Engineer: The target is a DUF4397 domain-containing protein from Cytophagales: MKKNVLALVTLLAVVSCKDSNEVKPEDLGSYLIYTSLSASKFDQVEVKLDGKTVGLLSKPYLATTQQSVPPCGSETAGVVLNISRPVGSYSLDAVATLNGKQVTKWSSSVRFEVGSCKRTRLTSDL

The starting design is a 64-residue minibinder: MSERRREIRERIYFLFIELEHYISAYEYIKEHGAEAFPFPFKASEERDIIKVIEELIAEYFANA

Folding the sequences together gives this model.
């Protein structure tokens, strides 16, 4: 009787191991990354998380009174990056270039939280 | 038309869109006050946009 129970437990443990290691969509946080730099100040922003490029921005997000920040779940090519990652802290680095020359950079630590939608606005006082 | 001249035209077009954005922000602030504006506004940004448009126009014709 105990031998059969051990076999059933082993089979269940194998199934559980397969499910326990899978990263599910609900286990991710999200970040919207965009810039408020004028288009006169850059032609590209390269954005990296943990040293790996996650996207390029080619235009600023033009805020309005009706929509001062990009809405959660949005992604606009070259304007708003929508990045999803498991819970944890990541190094965010971004470099703005104009005519092949670096004009601004950002470095920070960002934290993704389960089910969150956070925003990083790459801004400059220049 | 060359690729560089196409890129210049496209960039000039977006810079005019951004100028319209600044005109709209100016009118909103004039009507409702700066505290009603939901984000920082830099009044000098339009000068920089105009300067870059002028430089791009000059480059466009230099490549003709």
């Amino acid at each position: 009787m105990k031998k059969n129970v051990l076999a059933l437990v082993t089979l269940l443990a194998v199934v559980s191991c397969k499910d326990s290691n899978e990263v599910k969509p609900e286990d991710l946080g999200s970040y919207l990354i965009y810039t408020s730099l004028s288009a006169s100040k850059f032609d590209q922003v390269e954005v990296k998380l943990d040293g790996k490029t996650v996207g390029l921005l080619s235009k600023p997000y033009l805020a309005t009174t009706q929509q001062s920040v990009p809405p959660c779940g949005s992604e606009t090519a070259g304007v708003v990056l929508n990045i999803s990652r498991p819970v944890g802290s990541y190094s965010l680095d971004a470099v703005a270039t104009l005519n092949g020359k670096q004009v601004t950079k950002w470095s920070s630590s960002v934290r993704f939280e389960v089910g969150s939608c956070k925003r990083t606005r790459l801004t400059s006082d220049l | 038309m060359s690729e560089r001249r196409r890129e210049i035209r496209e960039r000039i077009y977006f810079l005019f869109i951004e100028l319209e954005h600044y005109i709209s922000a100016y009118e909103y602030i004039k009507e409702h006050g700066a505290e009603a504006f939901p984000f920082p506004f830099k009044a000098s940004e339009e000068r920089d946009i105009i300067k870059v448009i002028e430089e791009l126009i000059a480059e466009y014709f230099a490549n003709a």

Where do they meet?

Analyst: Mostly on two stretches of the target: S38 to K41, which includes a short helix, and the loop from K59 to S68. The binder faces them with two helices and their connecting loop. All structures and binding outcomes here are computed predictions, not measurements.

Engineer: Take the best design so far as the parent of each variant. What is the verdict on E46I: tighter, looser or the same?

Analyst: Tighter, by prediction, so it becomes the parent. Neither side chain at this helix 2 position keeps a steady hold on the target, and binder E45 loses its contact with target S38. The contacts don't explain the gain.

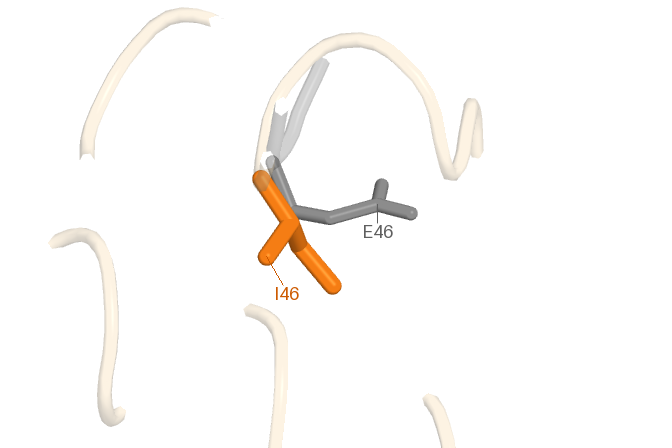
E46I, with the old side chain gray and the new one orange; target residues, otherwise blue, are too distant to appear. Here and below, any dashes link polar atoms that lie close in one sampled model; a bond that most other predictions lack is treated as absent in the text.

Engineer: Should I prioritize E18W when choosing binders to make?

Analyst: No, predicted binding falls sharply. In helix 1, E18 rests against target S38 and hydrogen-bonds to it and to the backbone of A39. The variant has no reliable placement, probably because tryptophan cannot accept those bonds as a carboxylate does.

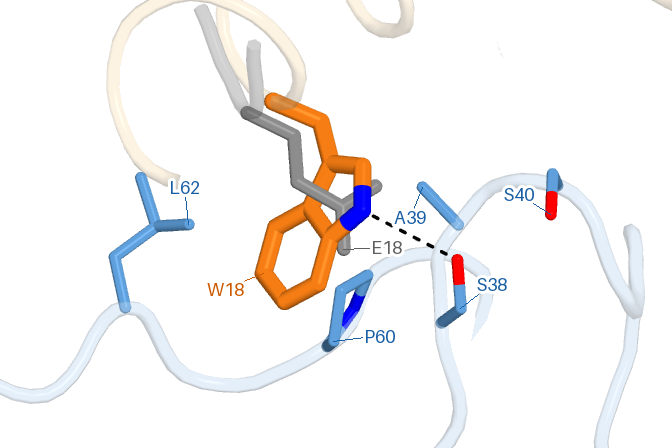
E18W beside target S38, A39, S40, P60 and L62.

Engineer: Does R11P weaken or strengthen binding?

Analyst: It greatly weakens predicted binding. R11, in helix 1, hydrogen-bonds to the backbone of target A39. Proline cannot donate that bond and may also distort the helix, and no convincing complex emerges.

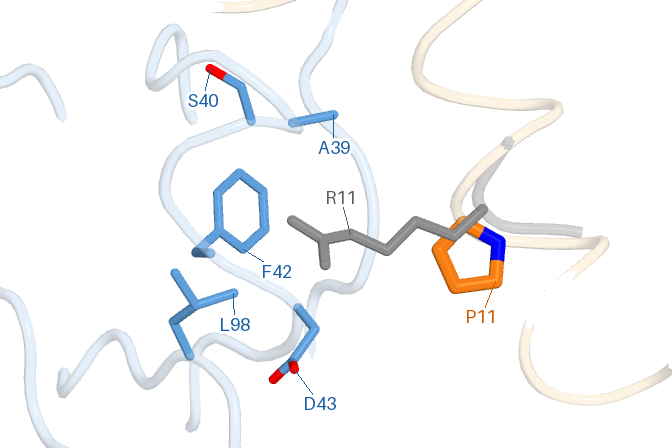
R11P overlaid on the parent's pose, near target A39, S40 and D43.

Engineer: Say what Y13E/F61L does to the interaction.

Analyst: It tightens the modelled interaction, and both substitutions are kept. Positions 13 in helix 1 and 61 in helix 2 have no lasting target contact before or after, so the contacts offer no reason, and neither substitution can be credited alone.

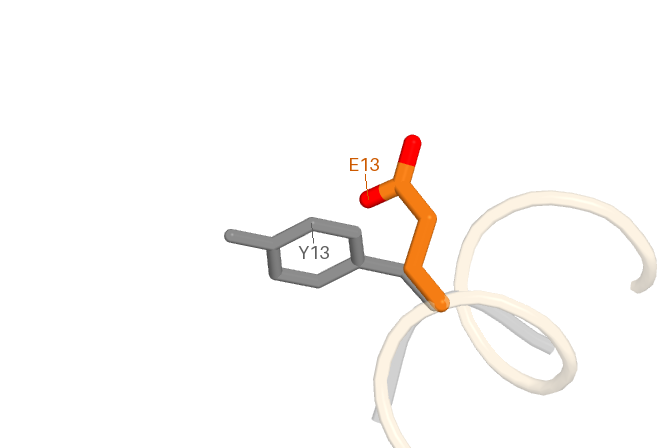
Y13E, with no target residue near enough to draw.

Engineer: Is binding tighter, looser or the same with F41V?

Analyst: Tighter in the prediction, and V41 joins the parent. Neither phenylalanine nor the smaller valine engages the target steadily from this spot in the binder's loop, so the effect may be indirect.

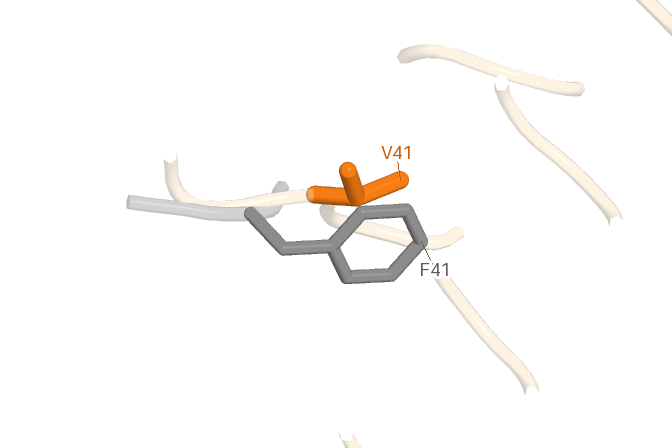
F41V, with no target residue within drawing range.

Engineer: Does F39Q deserve priority?

Analyst: Yes, predicted binding rises, and it carries forward. F39 in the binder's loop lies against target A63, whereas glutamine only grazes target S36, Y61, A63 and R121. Binder F37 also gains contact with target T64. Replacing the rigid ring with a flexible polar side chain may let the loop settle better.

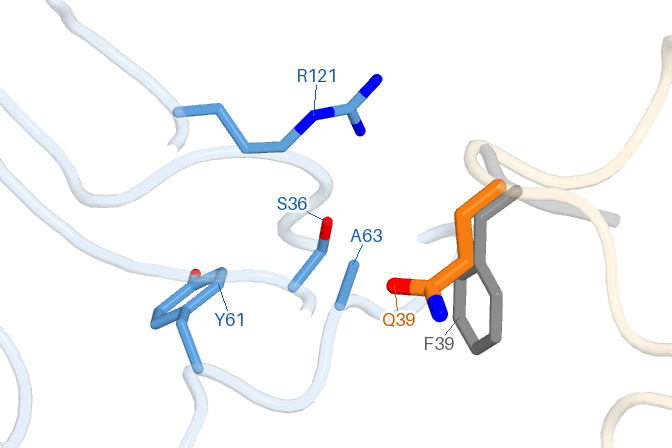
F39Q among target S36, Y61, A63 and R121.

Engineer: Does R11I strengthen binding or weaken it?

Analyst: It weakens computed binding severely. Isoleucine has no side-chain donor to replace arginine's bond to the target A39 backbone, and the binder's position becomes uncertain. That suggests proline's trouble goes beyond helix distortion.

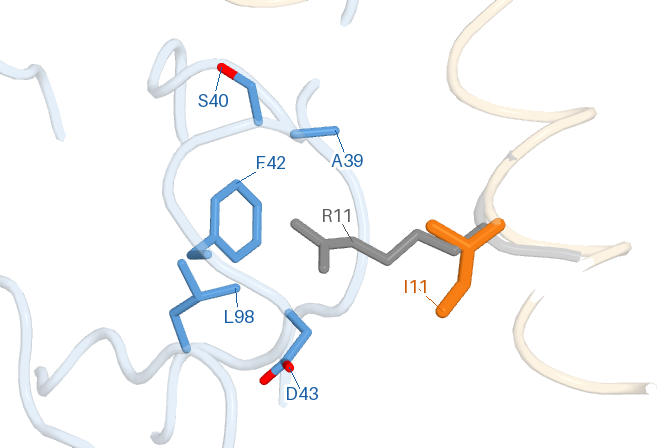
R11I superimposed on the parent's pose, with target A39, F42 and D43.

Engineer: What does L15I do to the interaction?

Analyst: It loosens the predicted interaction considerably. From helix 1, leucine fits against target A39 and S40, while isoleucine reaches only A39. The two are equal in size, so branching nearer the backbone probably spoils the fit.

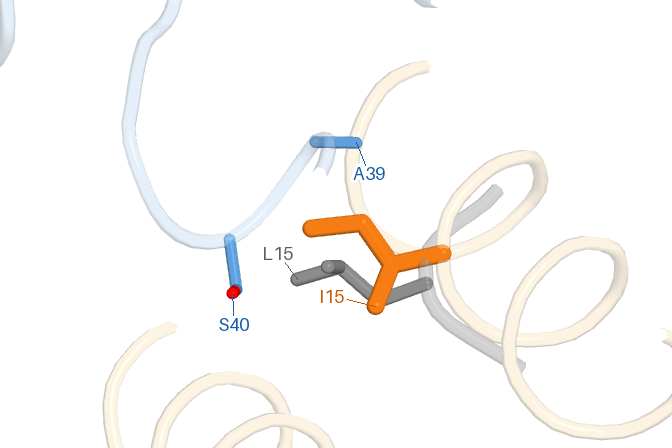
L15I next to target A39 and S40.

Engineer: Give me a verdict on E18R.

Analyst: Much looser, as modelled. Glutamate's contacts with target S38 and A39 give way to an unresolved complex. Arginine is longer, positive and a hydrogen-bond donor, where the target seems to need an acceptor.

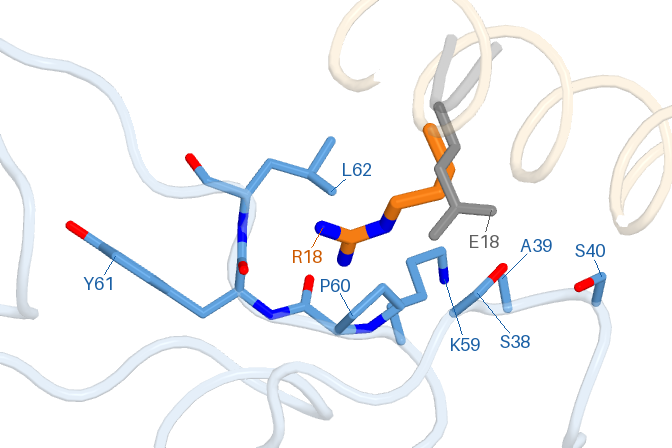
E18R placed on the parent's pose, near target S38, A39 and K59.

Engineer: Should L15M be high on my list?

Analyst: No, expected binding drops steeply. Leucine covers target A39 and S40, but with methionine the binder finds no dependable position. Both are hydrophobic, so greasiness alone appears insufficient.

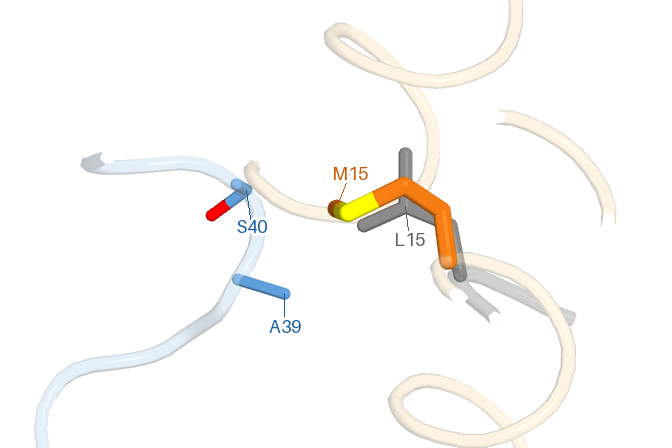
L15M overlaid on the parent's pose beside target A39 and S40.

Engineer: Does L15H/E18S weaken or strengthen binding?

Analyst: It weakens predicted binding greatly, leaving no clear docking arrangement. Histidine puts a polar ring where leucine meets target A39 and S40, and serine is probably too short for glutamate's bonds to S38 and A39. Their separate effects can't be told apart.

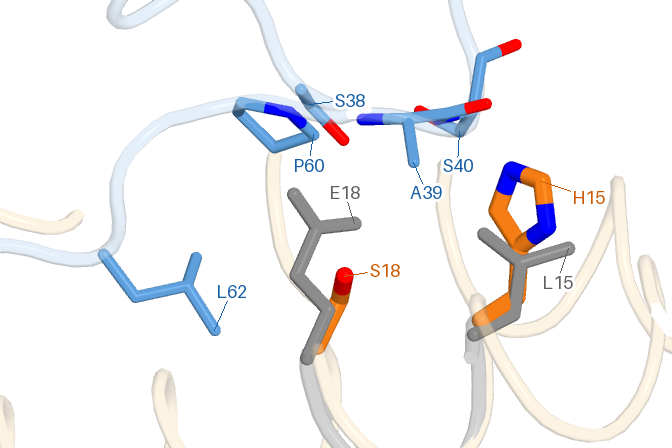
L15H/E18S on the parent's pose, with target S38, A39 and S40.

Engineer: Tell me what F37V does to the interaction.

Analyst: It loosens it in the model. F37, in the binder's loop, lies against target T64 and T65. Valine keeps no steady contact, presumably because it lacks the ring's reach.

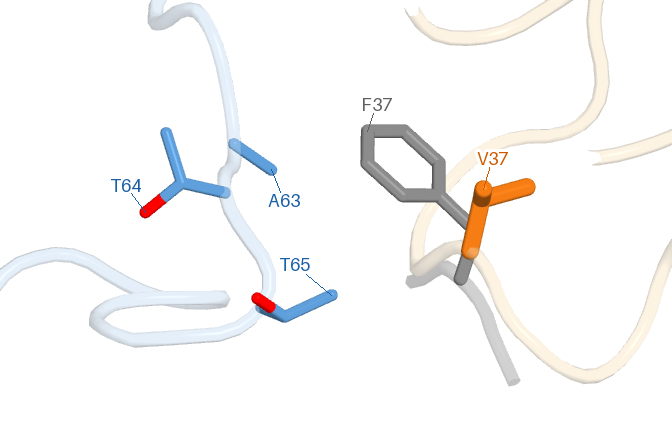
F37V near target A63, T64 and T65.

Engineer: And F14E: tighter, looser or the same?

Analyst: Far looser, by prediction. From helix 1, F14 bridges both target stretches, touching A39, K59, P60 and L62. Glutamate yields no trustworthy placement, plausibly because a charge replaces a broad ring against largely nonpolar surface.

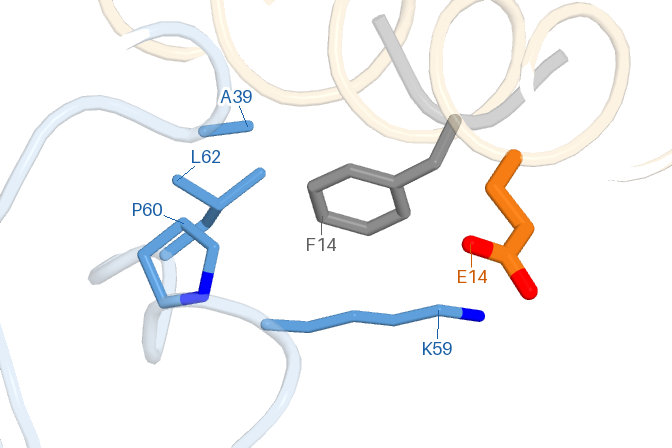
F14E with target A39, K59, P60 and L62.

Engineer: Would you prioritize R11G/D48L?

Analyst: No, computed binding falls a long way, and the complex is poorly defined. Glycine removes the side chain bonded to target A39, while leucine removes the helix 2 carboxylate that forms a salt bridge with target K41. Other R11 substitutions are very costly alone, so the bridge's own worth stays unknown.

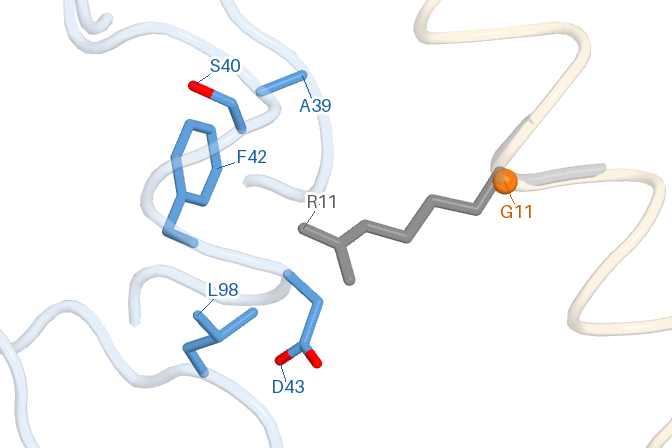
R11G superimposed on the parent's pose, near target A39, S40 and D43.

Engineer: Is binding stronger or weaker with P38T?

Analyst: Much weaker, as predicted. In the parent's loop, P38 nestles against target A63, T64 and S68, with a backbone hydrogen bond to target R121. Threonine retains only the S68 contact. Proline's ring likely provides both a close fit and a restrained backbone.

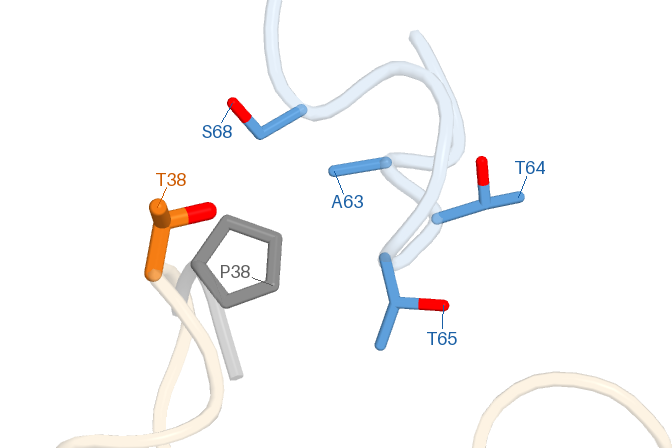
P38T beside target A63, T64, T65 and S68.

Engineer: How does E18I affect the interaction?

Analyst: It loosens the modelled interaction drastically, with no settled binding position. Isoleucine's nonpolar side chain cannot replace the hydrogen bonds to target S38 and A39, which is the likely cause.

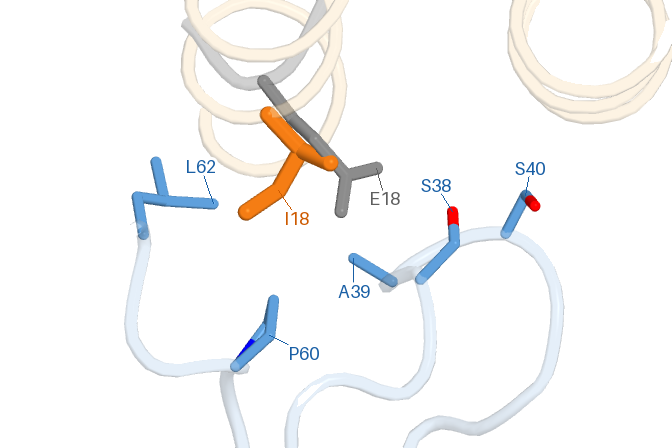
E18I placed on the parent's pose, with target S38, A39 and S40.

Engineer: What is your verdict on P38K?

Analyst: Far looser in the prediction. Lysine holds none of proline's contacts with target A63, T64, S68 or R121, and binder E18 stops packing against target A39. A more flexible loop may disturb how helix 1 sits too.

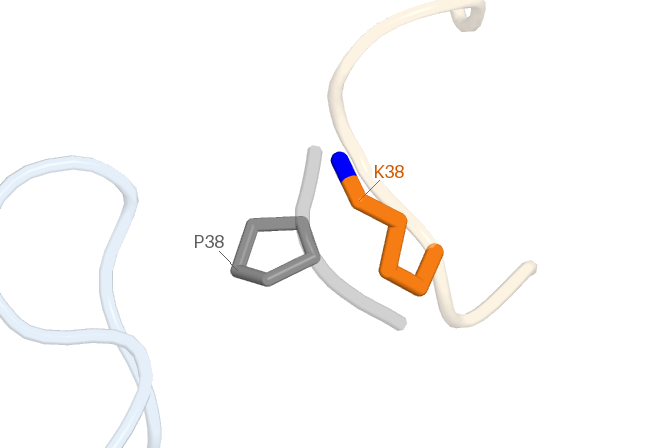
P38K, with the parent laid onto the variant's pose and no target residue close enough to show.

Engineer: Should I favor E18K?

Analyst: No, predicted binding declines sharply, and the binder can't be placed with confidence. Lysine reverses the charge and cannot accept hydrogen bonds from target S38 and A39, consistent with a need for glutamate's carboxylate.

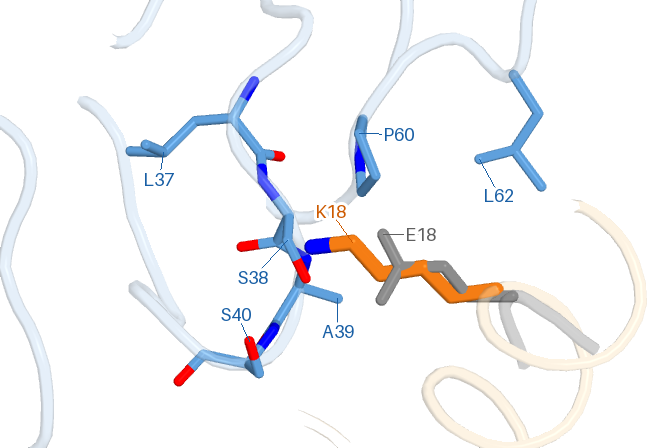
E18K overlaid on the parent's pose, near target L37, S38 and A39.

Engineer: Does R11M/Y28N weaken or strengthen binding?

Analyst: It weakens expected binding greatly, and no reliable complex appears. Methionine cannot supply arginine's bond to target A39, and asparagine removes the helix 1 ring that leans on target T65. The R11 loss could be enough, so Y28N's share is unclear.

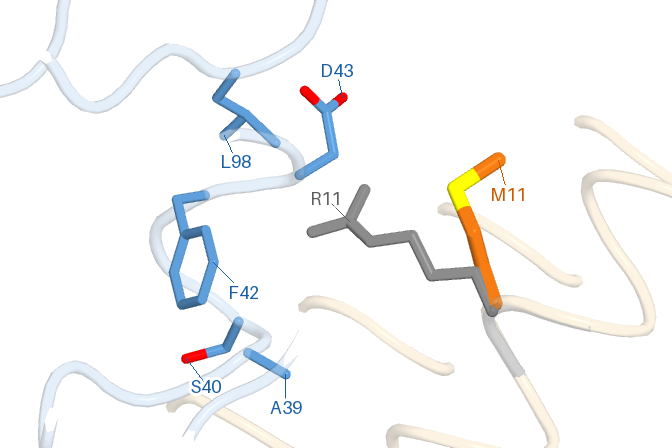
R11M on the parent's pose, with target A39, S40 and D43.

Engineer: Which design ranks best overall?

Analyst: The one carrying Y13E/F39Q/F41V/E46I/F61L. It has a confidently modelled interface and is predicted to bind far better than the start: MSERRREIRERIEFLFIELEHYISAYEYIKEHGAEAFPQPVKASEIRDIIKVIEELIAEYLANA

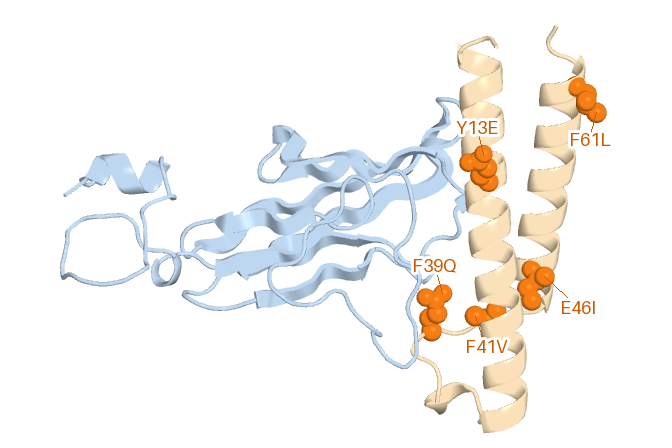
The final complex, with the target pale blue, the binder pale orange and side chains that differ from the start as orange spheres.

Engineer: What does this target want from a binder?

Analyst: The predictions favor a precise fit of helix 1 around target S38, A39 and S40. That means arginine at binder position 11 to donate a hydrogen bond, glutamate at 18 to accept them, leucine's particular shape at 15, and phenylalanine at 14 to reach across to the target's loop. In the binder's own loop, they favor a ring at 37 and proline at 38, against target A63 to T65 and S68. Binder H21, Y28, D48 and V52 complete the interface, though none is varied alone.

The predicted gains come at the margin or away from the contacts: glutamine at binder position 39, valine at 41, isoleucine at 46, and Y13E/F61L together. The predictions argue against losing the hydrogen-bonding groups at 11 or 18, putting an acid at 14, shrinking 37, replacing proline at 38, or treating isoleucine or methionine as a stand-in for leucine at 15.